Client: The target is the transcription antitermination protein RfaH from Thomasclavelia cocleata.

Target sequence: MYWYIVHIKLERSSKLVKFFNQQNNTIAFVPKMERWYNIKGKKNYIIKDLYPDYVFIKSEMDQLEFNERFKEFFKSIDGIAQLLEFEDVYVLKTEEQILMERLLDNKNIIRHSVGNIVNSKLIVEKGPLVNLENKVIKIDRHQRLAVLKSDFFNKITVPLEVVSKS

Starting antibody Fv, heavy (HC) and light (LC) chains each numbered sequentially: VH: EVQLQESGPSLVKPSQTLSLTCSVTGDSVASGSWNWIRKFPGNKLEYMGYIFYREGPVYNPSLKSRISITRDTSKNQYYLQLNSVTTEDTATYYCARLIQGKSKHYWGQGTTLTVSS VL: DVLMTQTPLSLPVSLGDQASISCRSSQSLDQYLVYGVLEWYLQKPGQSPKLLIYKVSKRASGVPDRFSGSGSGTDFTLKISRVEAEDLGVYYCFQTLNKHPTFGAGTKLELK

In silico complex, binder last:
Amino acid sequence: MYWYIVHIKLERSSKLVKFFNQQNNTIAFVPKMERWYNIKGKKNYIIKDLYPDYVFIKSEMDQLEFNERFKEFFKSIDGIAQLLEFEDVYVLKTEEQILMERLLDNKNIIRHSVGNIVNSKLIVEKGPLVNLENKVIKIDRHQRLAVLKSDFFNKITVPLEVVSKS
Amino acid sequence: EVQLQESGPSLVKPSQTLSLTCSVTGDSVASGSWNWIRKFPGNKLEYMGYIFYREGPVYNPSLKSRISITRDTSKNQYYLQLNSVTTEDTATYYCARLIQGKSKHYWGQGTTLTVSS
Amino acid sequence: DVLMTQTPLSLPVSLGDQASISCRSSQSLDQYLVYGVLEWYLQKPGQSPKLLIYKVSKRASGVPDRFSGSGSGTDFTLKISRVEAEDLGVYYCFQTLNKHPTFGAGTKLELK
Repeated sequence: MYWYIVHIKLERSSKLVKFFNQQNNTIAFVPKMERWYNIKGKKNYIIKDLYPDYVFIKSEMDQLEFNERFKEFFKSIDGIAQLLEFEDVYVLKTEEQILMERLLDNKNIIRHSVGNIVNSKLIVEKGPLVNLENKVIKIDRHQRLAVLKSDFFNKITVPLEVVSKS
Repeated sequence: EVQLQESGPSLVKPSQTLSLTCSVTGDSVASGSWNWIRKFPGNKLEYMGYIFYREGPVYNPSLKSRISITRDTSKNQYYLQLNSVTTEDTATYYCARLIQGKSKHYWGQGTTLTVSS
Repeated sequence: DVLMTQTPLSLPVSLGDQASISCRSSQSLDQYLVYGVLEWYLQKPGQSPKLLIYKVSKRASGVPDRFSGSGSGTDFTLKISRVEAEDLGVYYCFQTLNKHPTFGAGTKLELK
């Protein structure tokens, strides 16, 4: 299975998601994340778009077939959206795909993680970031977010609650 | 090389559920797409649906109320169920690995299933 | 769904004849695509269907060059330049434009 990413420049992602979800052996989605906010002493969980301007595509077509199949389509929407590439490769690298498969649940949502900082080291006890602490490059405890390094995205922002620091 | 083999009963009574198994070697049913097709008496082919990757199945709309395609990755098998069968479901059933845009596709040998009292 | 209309339904031939089979789709199979998503299959007696042509005109592995496909938009043709006994059987066109692929009704190629 191969993953591709389309950057939306001028229009909402919903039309593009619908187009690719009509294609054979292909699923398109906008990744989401689970956030919570404290409102009047209560945790209120909501689901937000992780990358609202990016459409992710899981396809059986390898890069050669995918590009050949959709080359004219992408020409027809030039200026509206663009298939992303890294070093002349459109397909997401295996490492990045494995990371995304680990982070996303079966509904393509990154669920909330919970952890602690002990001696300047993050220990994640619950959620998709368990055993991914070495990928975290920045923690925003106020926003309950973590940043993961990514060659393809530069950064991946994920929900992380740090409940204690010692 | 990918190989597919259909198995199941050759006779089913009307109103019952048709159940078939496709056993796969040479590739994993957890990756790619895995299809069911049938051929009626009179040589008409009907594409029934497929299952792929970590996603749910996709069905021919004419069958959607009666069809179920599932898999067992530990056995490397995938399955067809068709509920409430009639004599019009009498056909040769094929499992197939169809790869869009590629020069090589793989089919099982087919299994003939008759719906009769 | 894309309706595939295949003609003729029966095509009697003598060995060595040229044969031509037409397939028409209810929607374009190549709009916004580099190639049409149209395939041709042959099912010989006692065998499973076998891919002959994909992407409208490309021969599958091991398919002789007497088979050729052509067409665009909604109109497609399979030609056999000189029919051999091993070419007898039922030919189907097949579209994979979307998640609901469909076959033509079939053309039986048989001896006169």

Consultant: Every structure and effect on binding here is computed, not measured.

Client: The first step is HC G56N + LC Y35L + LC T96L. HC G56 has no steady contact, LC Y35 hydrogen-bonds to target E65 and packs against E65, E68 and R69, and LC T96 grazes target N24 and R69. Does this weaken or strengthen the association?

Consultant: It is predicted to weaken it greatly, and no reliable pose emerges. Leucine cannot make the tyrosine's hydrogen bond, but any of the substitutions could be responsible. The starting design remains the current lead.

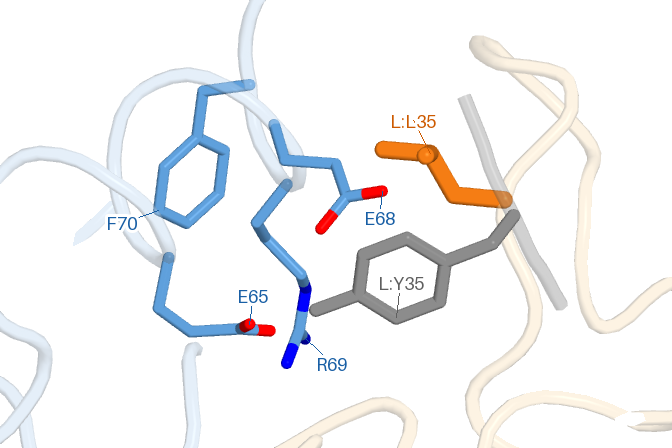
LC Y35L laid onto the starting pose beside target E65, E68, R69 and F70, with the old side chain gray, the new one orange and target residues blue. Only one of the repeated predictions is pictured each time, with dashes for its possible hydrogen bonds; a bond that most other predictions lack is treated as absent in the text.

Client: Next is HC E55V + LC Y35Q + LC K99H. HC E55 forms a salt bridge with target K58 and packs on I27, LC Y35 sits as before, and LC K99 hydrogen-bonds to the target backbone at N21, Q22 and T26. Would this hurt the binder's grip?

Consultant: Yes, predicted binding falls sharply, again without a trustworthy pose. Valine cannot form the salt bridge and histidine lacks lysine's reach, so several polar links may fail together.

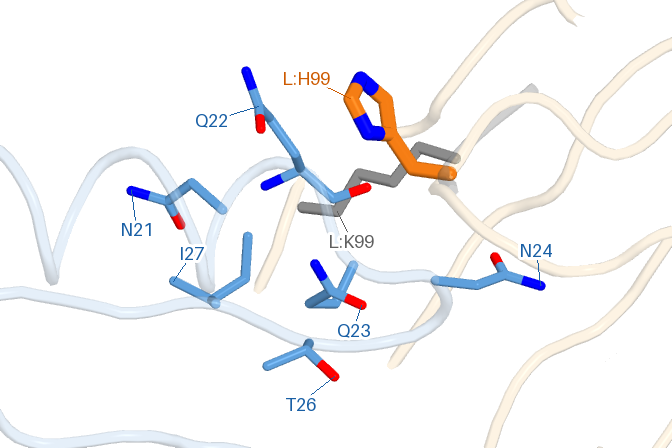
LC K99H laid onto the starting pose, with target N21 to N24, T26 and I27.

Client: LC L33, in CDR-L1, packs against target R69. Does binding get worse or better with LC L33G?

Consultant: Better, the predictions say, and this becomes the current lead. The glycine makes a backbone hydrogen bond with target F73. LC Y32 and LC V34 now pack on target F19, with the valine also reaching F70, although LC Y35 loses its bond to E65. Glycine's flexibility probably lets the loop settle against these aromatic residues.

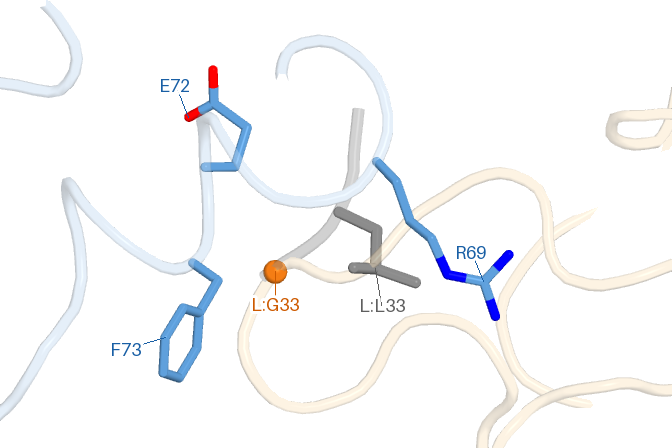
LC L33G with target R69, E72 and F73.

Client: Consider HC Y53Q + HC L98T + LC Y32M. HC Y53 packs on target M1 and K58 and hydrogen-bonds to W3 and E101. HC L98 brushes target N25 and E60, and LC Y32 rests on F19. Is the association weakened or strengthened?

Consultant: Weakened, in the prediction. The glutamine packs on target M1, I27 and K58 without the tyrosine's hydrogen bonds, while the methionine only skims F19 and F73 and the threonine N25. Losing either aromatic ring could explain it.

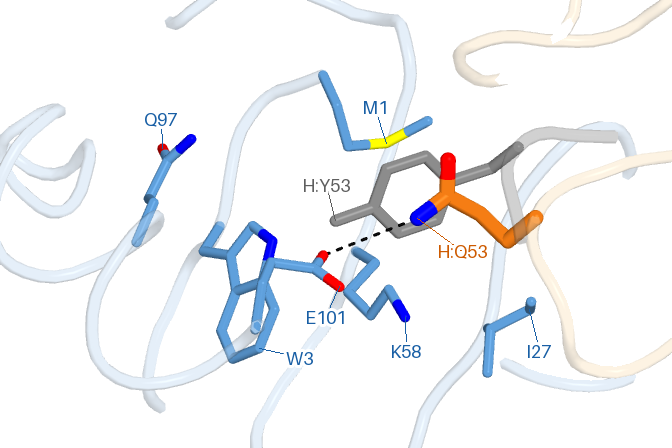
HC Y53Q with target M1, W3, I27, K58, Q97 and E101.

Client: HC R97, in CDR-H3, forms a salt bridge with target E60. Would HC R97L hurt the grip?

Consultant: Yes, it is expected to weaken binding severely, and the complex can no longer be placed with confidence. This substitution stands alone, so the arginine matters. Leucine presumably leaves E60 without its countercharge.

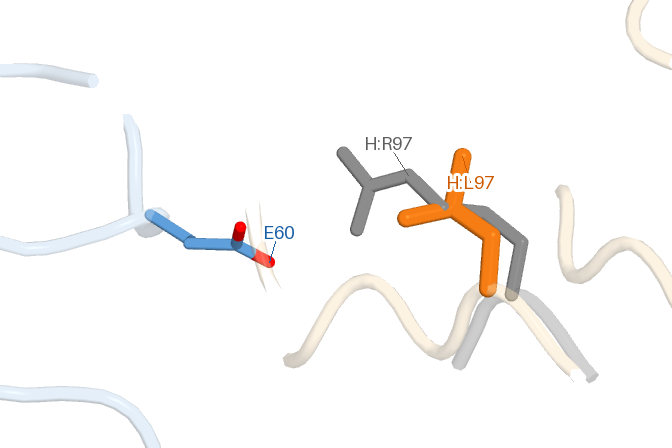
HC R97L with target E60.

Client: Now HC F52T + HC R54K + LC N98H. HC F52 lies across target M1, N25, T26 and I27. HC R54 hydrogen-bonds to the backbone of target E101 and L104, and LC N98 grazes Q22 to N24. Worse or better?

Consultant: Much worse, by prediction, and the binder adopts a different pose. The threonine only brushes target S76, G79 and I80, the histidine brushes K9, and the lysine finds no steady partner. Losing the broad phenyl ring may unseat CDR-H2, though that change is not isolated.

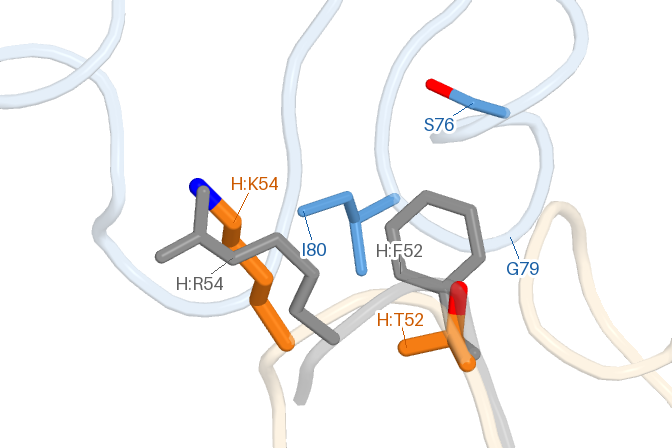
HC F52T + HC R54K, the earlier binder laid onto the new pose, with target S76, G79 and I80.

Client: Take HC G32D + LC V34I + LC Y35F. HC G32 lightly touches target M1 and E60, and LC V34 packs on F19, R69 and F70. LC Y35 now packs on target E72 and shares a backbone hydrogen bond with R69. Does this weaken or strengthen the association?

Consultant: It weakens the modelled association considerably. The aspartate presses against target E60, so repulsion between like charges is a plausible cause. The isoleucine also keeps only F19, and the phenylalanine retains the backbone bond but leaves E72.

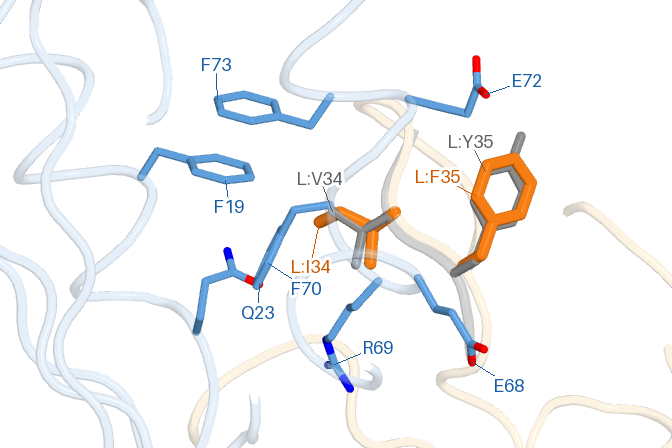
LC V34I + LC Y35F with target F19, Q23, E68, R69, F70, E72 and F73.

Client: LC K58, in CDR-L2, is just within reach of target E68. Would LC K58P hurt the grip?

Consultant: No, predicted binding holds about steady. Proline makes no lasting contact, and the lysine probably contributed little from the rim. The current lead is unchanged.

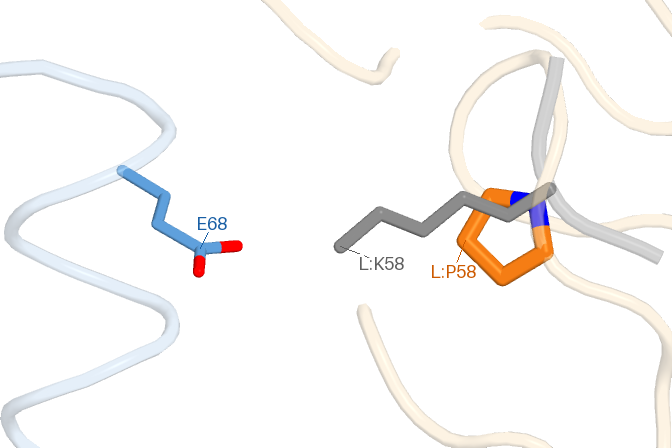
LC K58P with target E68.

Client: What about HC Y53K + LC G33N + LC N98E? HC Y53 touches target M1, W3, K58 and E101, LC G33 bonds to the F73 backbone, and LC N98 skims Q22 to N24. Does binding get worse or better?

Consultant: Worse, the predictions suggest. The lysine is left brushing target M1. The asparagine keeps the F73 bond and adds packing on E72, and the glutamate gains a backbone hydrogen bond involving target N24. However, HC Y50 loses its bonds to target N24 and N25, and HC S33 its bond to N25. Those losses and the missing tyrosine may outweigh the gains.

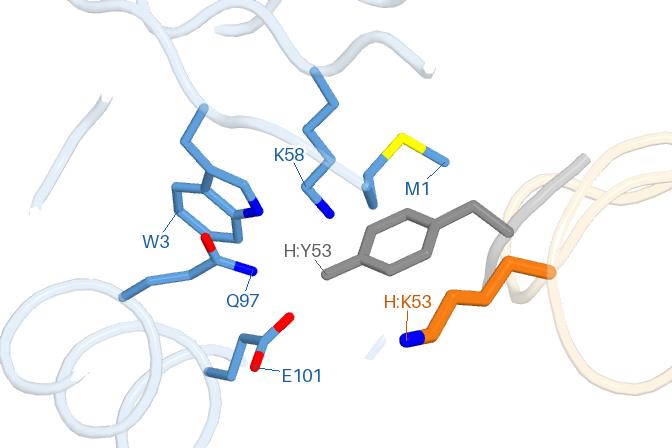
HC Y53K with target M1, W3, K58, Q97 and E101.

Client: Next is HC I99P + LC Y35L + LC T96L. HC I99 grazes target E60, LC Y35 packs on E72 and bonds to the R69 backbone, and LC T96 has a backbone hydrogen bond involving R69. Is the association weakened or strengthened?

Consultant: Strengthened, in the prediction, and this becomes the current lead. LC L35 keeps the tyrosine's contacts and adds further backbone bonding with target R69, while HC S33 regains hydrogen bonding to E60. HC P99 only grazes target E60, and LC L96 only N24 and R69. Proline might stiffen CDR-H3 usefully, but no substitution can claim the credit alone.

Both LC substitutions also appeared in the first step, with HC G56N and without LC L33G or HC I99P. Their effect seems to depend on context: here position 35 had already given up its bond to target E65.

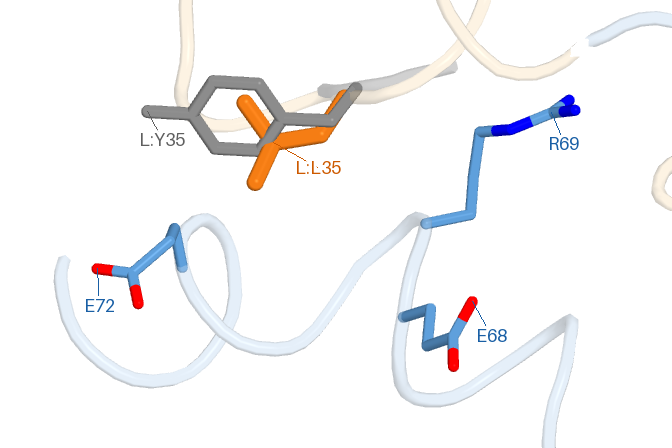
LC Y35L with target E68, R69 and E72.

Client: Consider HC S33H + HC Y53F + LC Y32L. HC S33 hydrogen-bonds to target N25 and E60, HC Y53 packs on M1 and bonds to E101, and LC Y32 now just brushes F19 and F73. Would this hurt the grip?

Consultant: Yes, the predicted loss is large. The histidine keeps the bonds to target E60 and the leucine packs on F19, but the phenylalanine, lacking a hydroxyl, has no steady contact. HC Y50 and HC F52 also lose their packing on target N25, perhaps crowded out by the larger histidine.

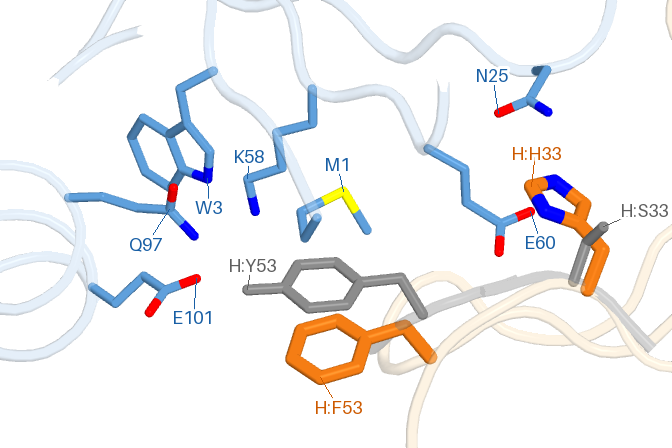
HC S33H + HC Y53F with target M1, W3, N25, K58, E60, Q97 and E101.

Client: Now LC V34F + LC V37L + LC L96F. LC V34 packs on target F19, R69 and F70, LC V37 packs on R69, and LC L96 skims N24 and R69. Worse or better?

Consultant: Worse, as modelled. LC F34 trades target F19 and F70 for E68, LC L37 only grazes R69, and LC F96 adds no new contact. LC L35 also loses its backbone bonds with R69. The extra bulk probably keeps CDR-L1 from seating closely.

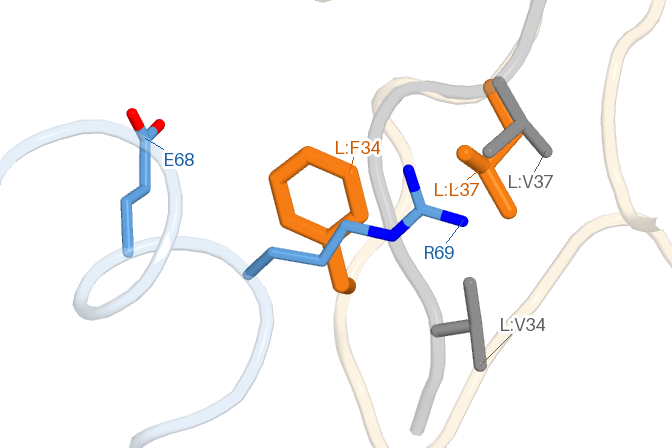
LC V34F + LC V37L, the earlier binder laid onto the new pose, with target E68 and R69.

Client: Take HC Y50K + HC Y53W + HC E55L, all in CDR-H2. HC Y50 packs on and hydrogen-bonds to target N24 and N25, HC Y53 touches M1 and E101, and HC E55 pairs with K58 and packs on I27. Does this weaken or strengthen the association?

Consultant: It is expected to weaken it greatly. The lysine bonds to both target asparagines but loses the packing. The tryptophan covers target M1, I27 and K58 without bonding to E101, and the leucine keeps I27 but not the salt bridge. Added hydrophobic surface apparently cannot replace these specific pairings.

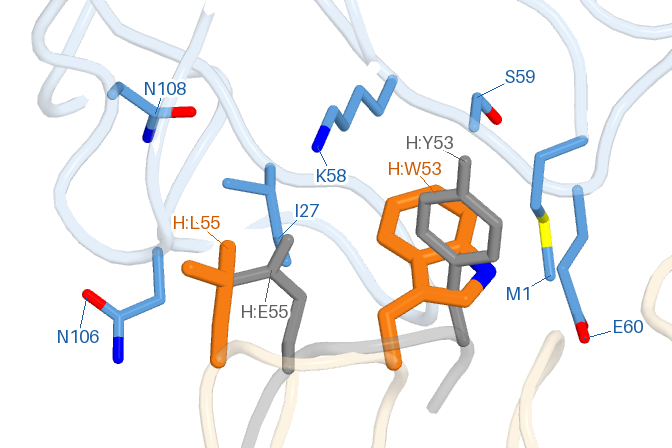
HC Y53W + HC E55L with target M1, I27, K58, S59, E60, N106 and N108.

Client: In CDR-H3, HC P99 brushes target E60, HC Q100 packs on N25 and M61 and hydrogen-bonds to R69, and HC G101 brushes E65. Would HC P99Y + HC Q100E + HC G101Y hurt the grip?

Consultant: Yes, badly, according to the prediction. HC Y101 packs on target E65, E68 and R69, but HC Y99 finds no steady partner, HC E100 shifts to N24, and HC S33 loses its bonds to E60. Bulky rings may reshape the loop, and another negative charge may suit this acidic region poorly.

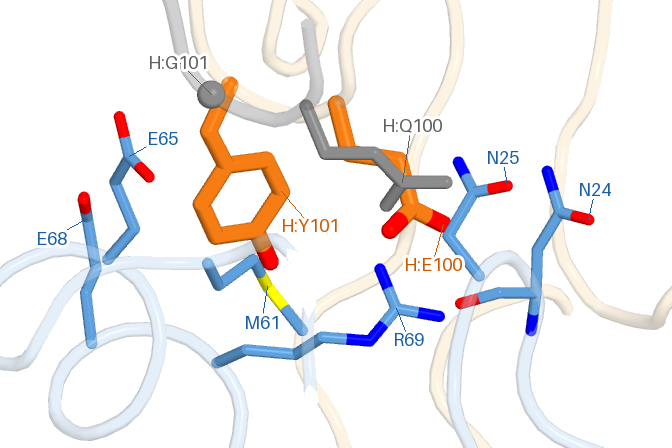
HC Q100E + HC G101Y with target N24, N25, M61, E65, E68 and R69.

Client: With HC Q100 touching target N25, M61 and R69 as before, does binding get worse or better with HC Q100L alone?

Consultant: Most likely neither, going by the prediction. Leucine gives up the hydrogen bond to target R69, but packs on N24, N25 and M61 and gains a backbone hydrogen bond involving E60. The exchange appears roughly even, and the current lead stays.

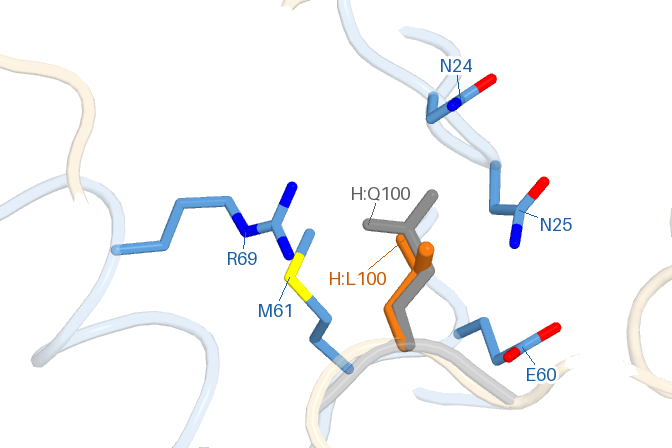
HC Q100L with target N24, N25, E60, M61 and R69.

Client: Which design is best overall?

Consultant: The one carrying LC L33G + HC I99P + LC Y35L + LC T96L. It is predicted to bind far better than the start, with moderate confidence in the modelled interface.

Final sequence: VH: EVQLQESGPSLVKPSQTLSLTCSVTGDSVASGSWNWIRKFPGNKLEYMGYIFYREGPVYNPSLKSRISITRDTSKNQYYLQLNSVTTEDTATYYCARLPQGKSKHYWGQGTTLTVSS VL: DVLMTQTPLSLPVSLGDQASISCRSSQSLDQYGVLGVLEWYLQKPGQSPKLLIYKVSKRASGVPDRFSGSGSGTDFTLKISRVEAEDLGVYYCFQLLNKHPTFGAGTKLELK

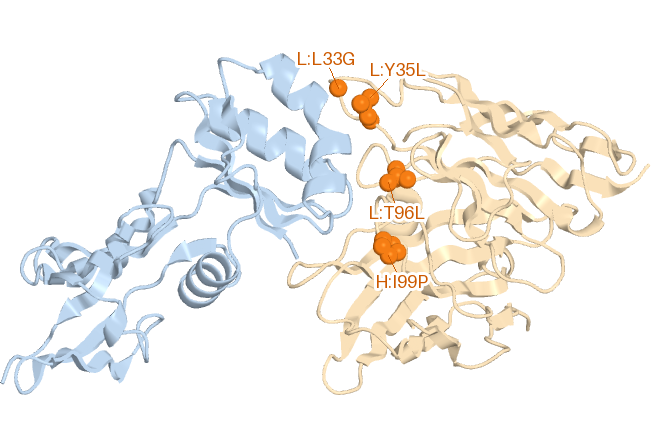
The final complex, target pale blue and binder pale orange, with side chains that differ from the start as orange spheres.

Client: What does this target want from a binder?

Consultant: The predictions favor complementary charges, most clearly HC R97 against target E60. The final model also pairs HC E55 with target K58, HC K102 with D62, and LC K55 with E65 and E68.

They favor a small hydrogen-bonding residue at HC S33 beside target N25 and E60. They also keep aromatics in CDR-H2: HC Y50 on target N24 and N25, HC F52 across M1 and N25 to I27, and HC Y53 with its hydroxyl available to E101. That evidence comes from combined substitutions, so it is less certain.

In CDR-L1, compact side chains and backbone bonding do well: glycine at 33 against target F73, valine at 34 on F19 and F70, and, in that setting, leucine at 35 beside R69 and E72. LC K58 tolerates proline and HC Q100 leucine. The predictions argue against removing the arginine at HC 97 and, more tentatively, against placing acids near target E60, stripping the CDR-H2 rings or adding bulk around R69.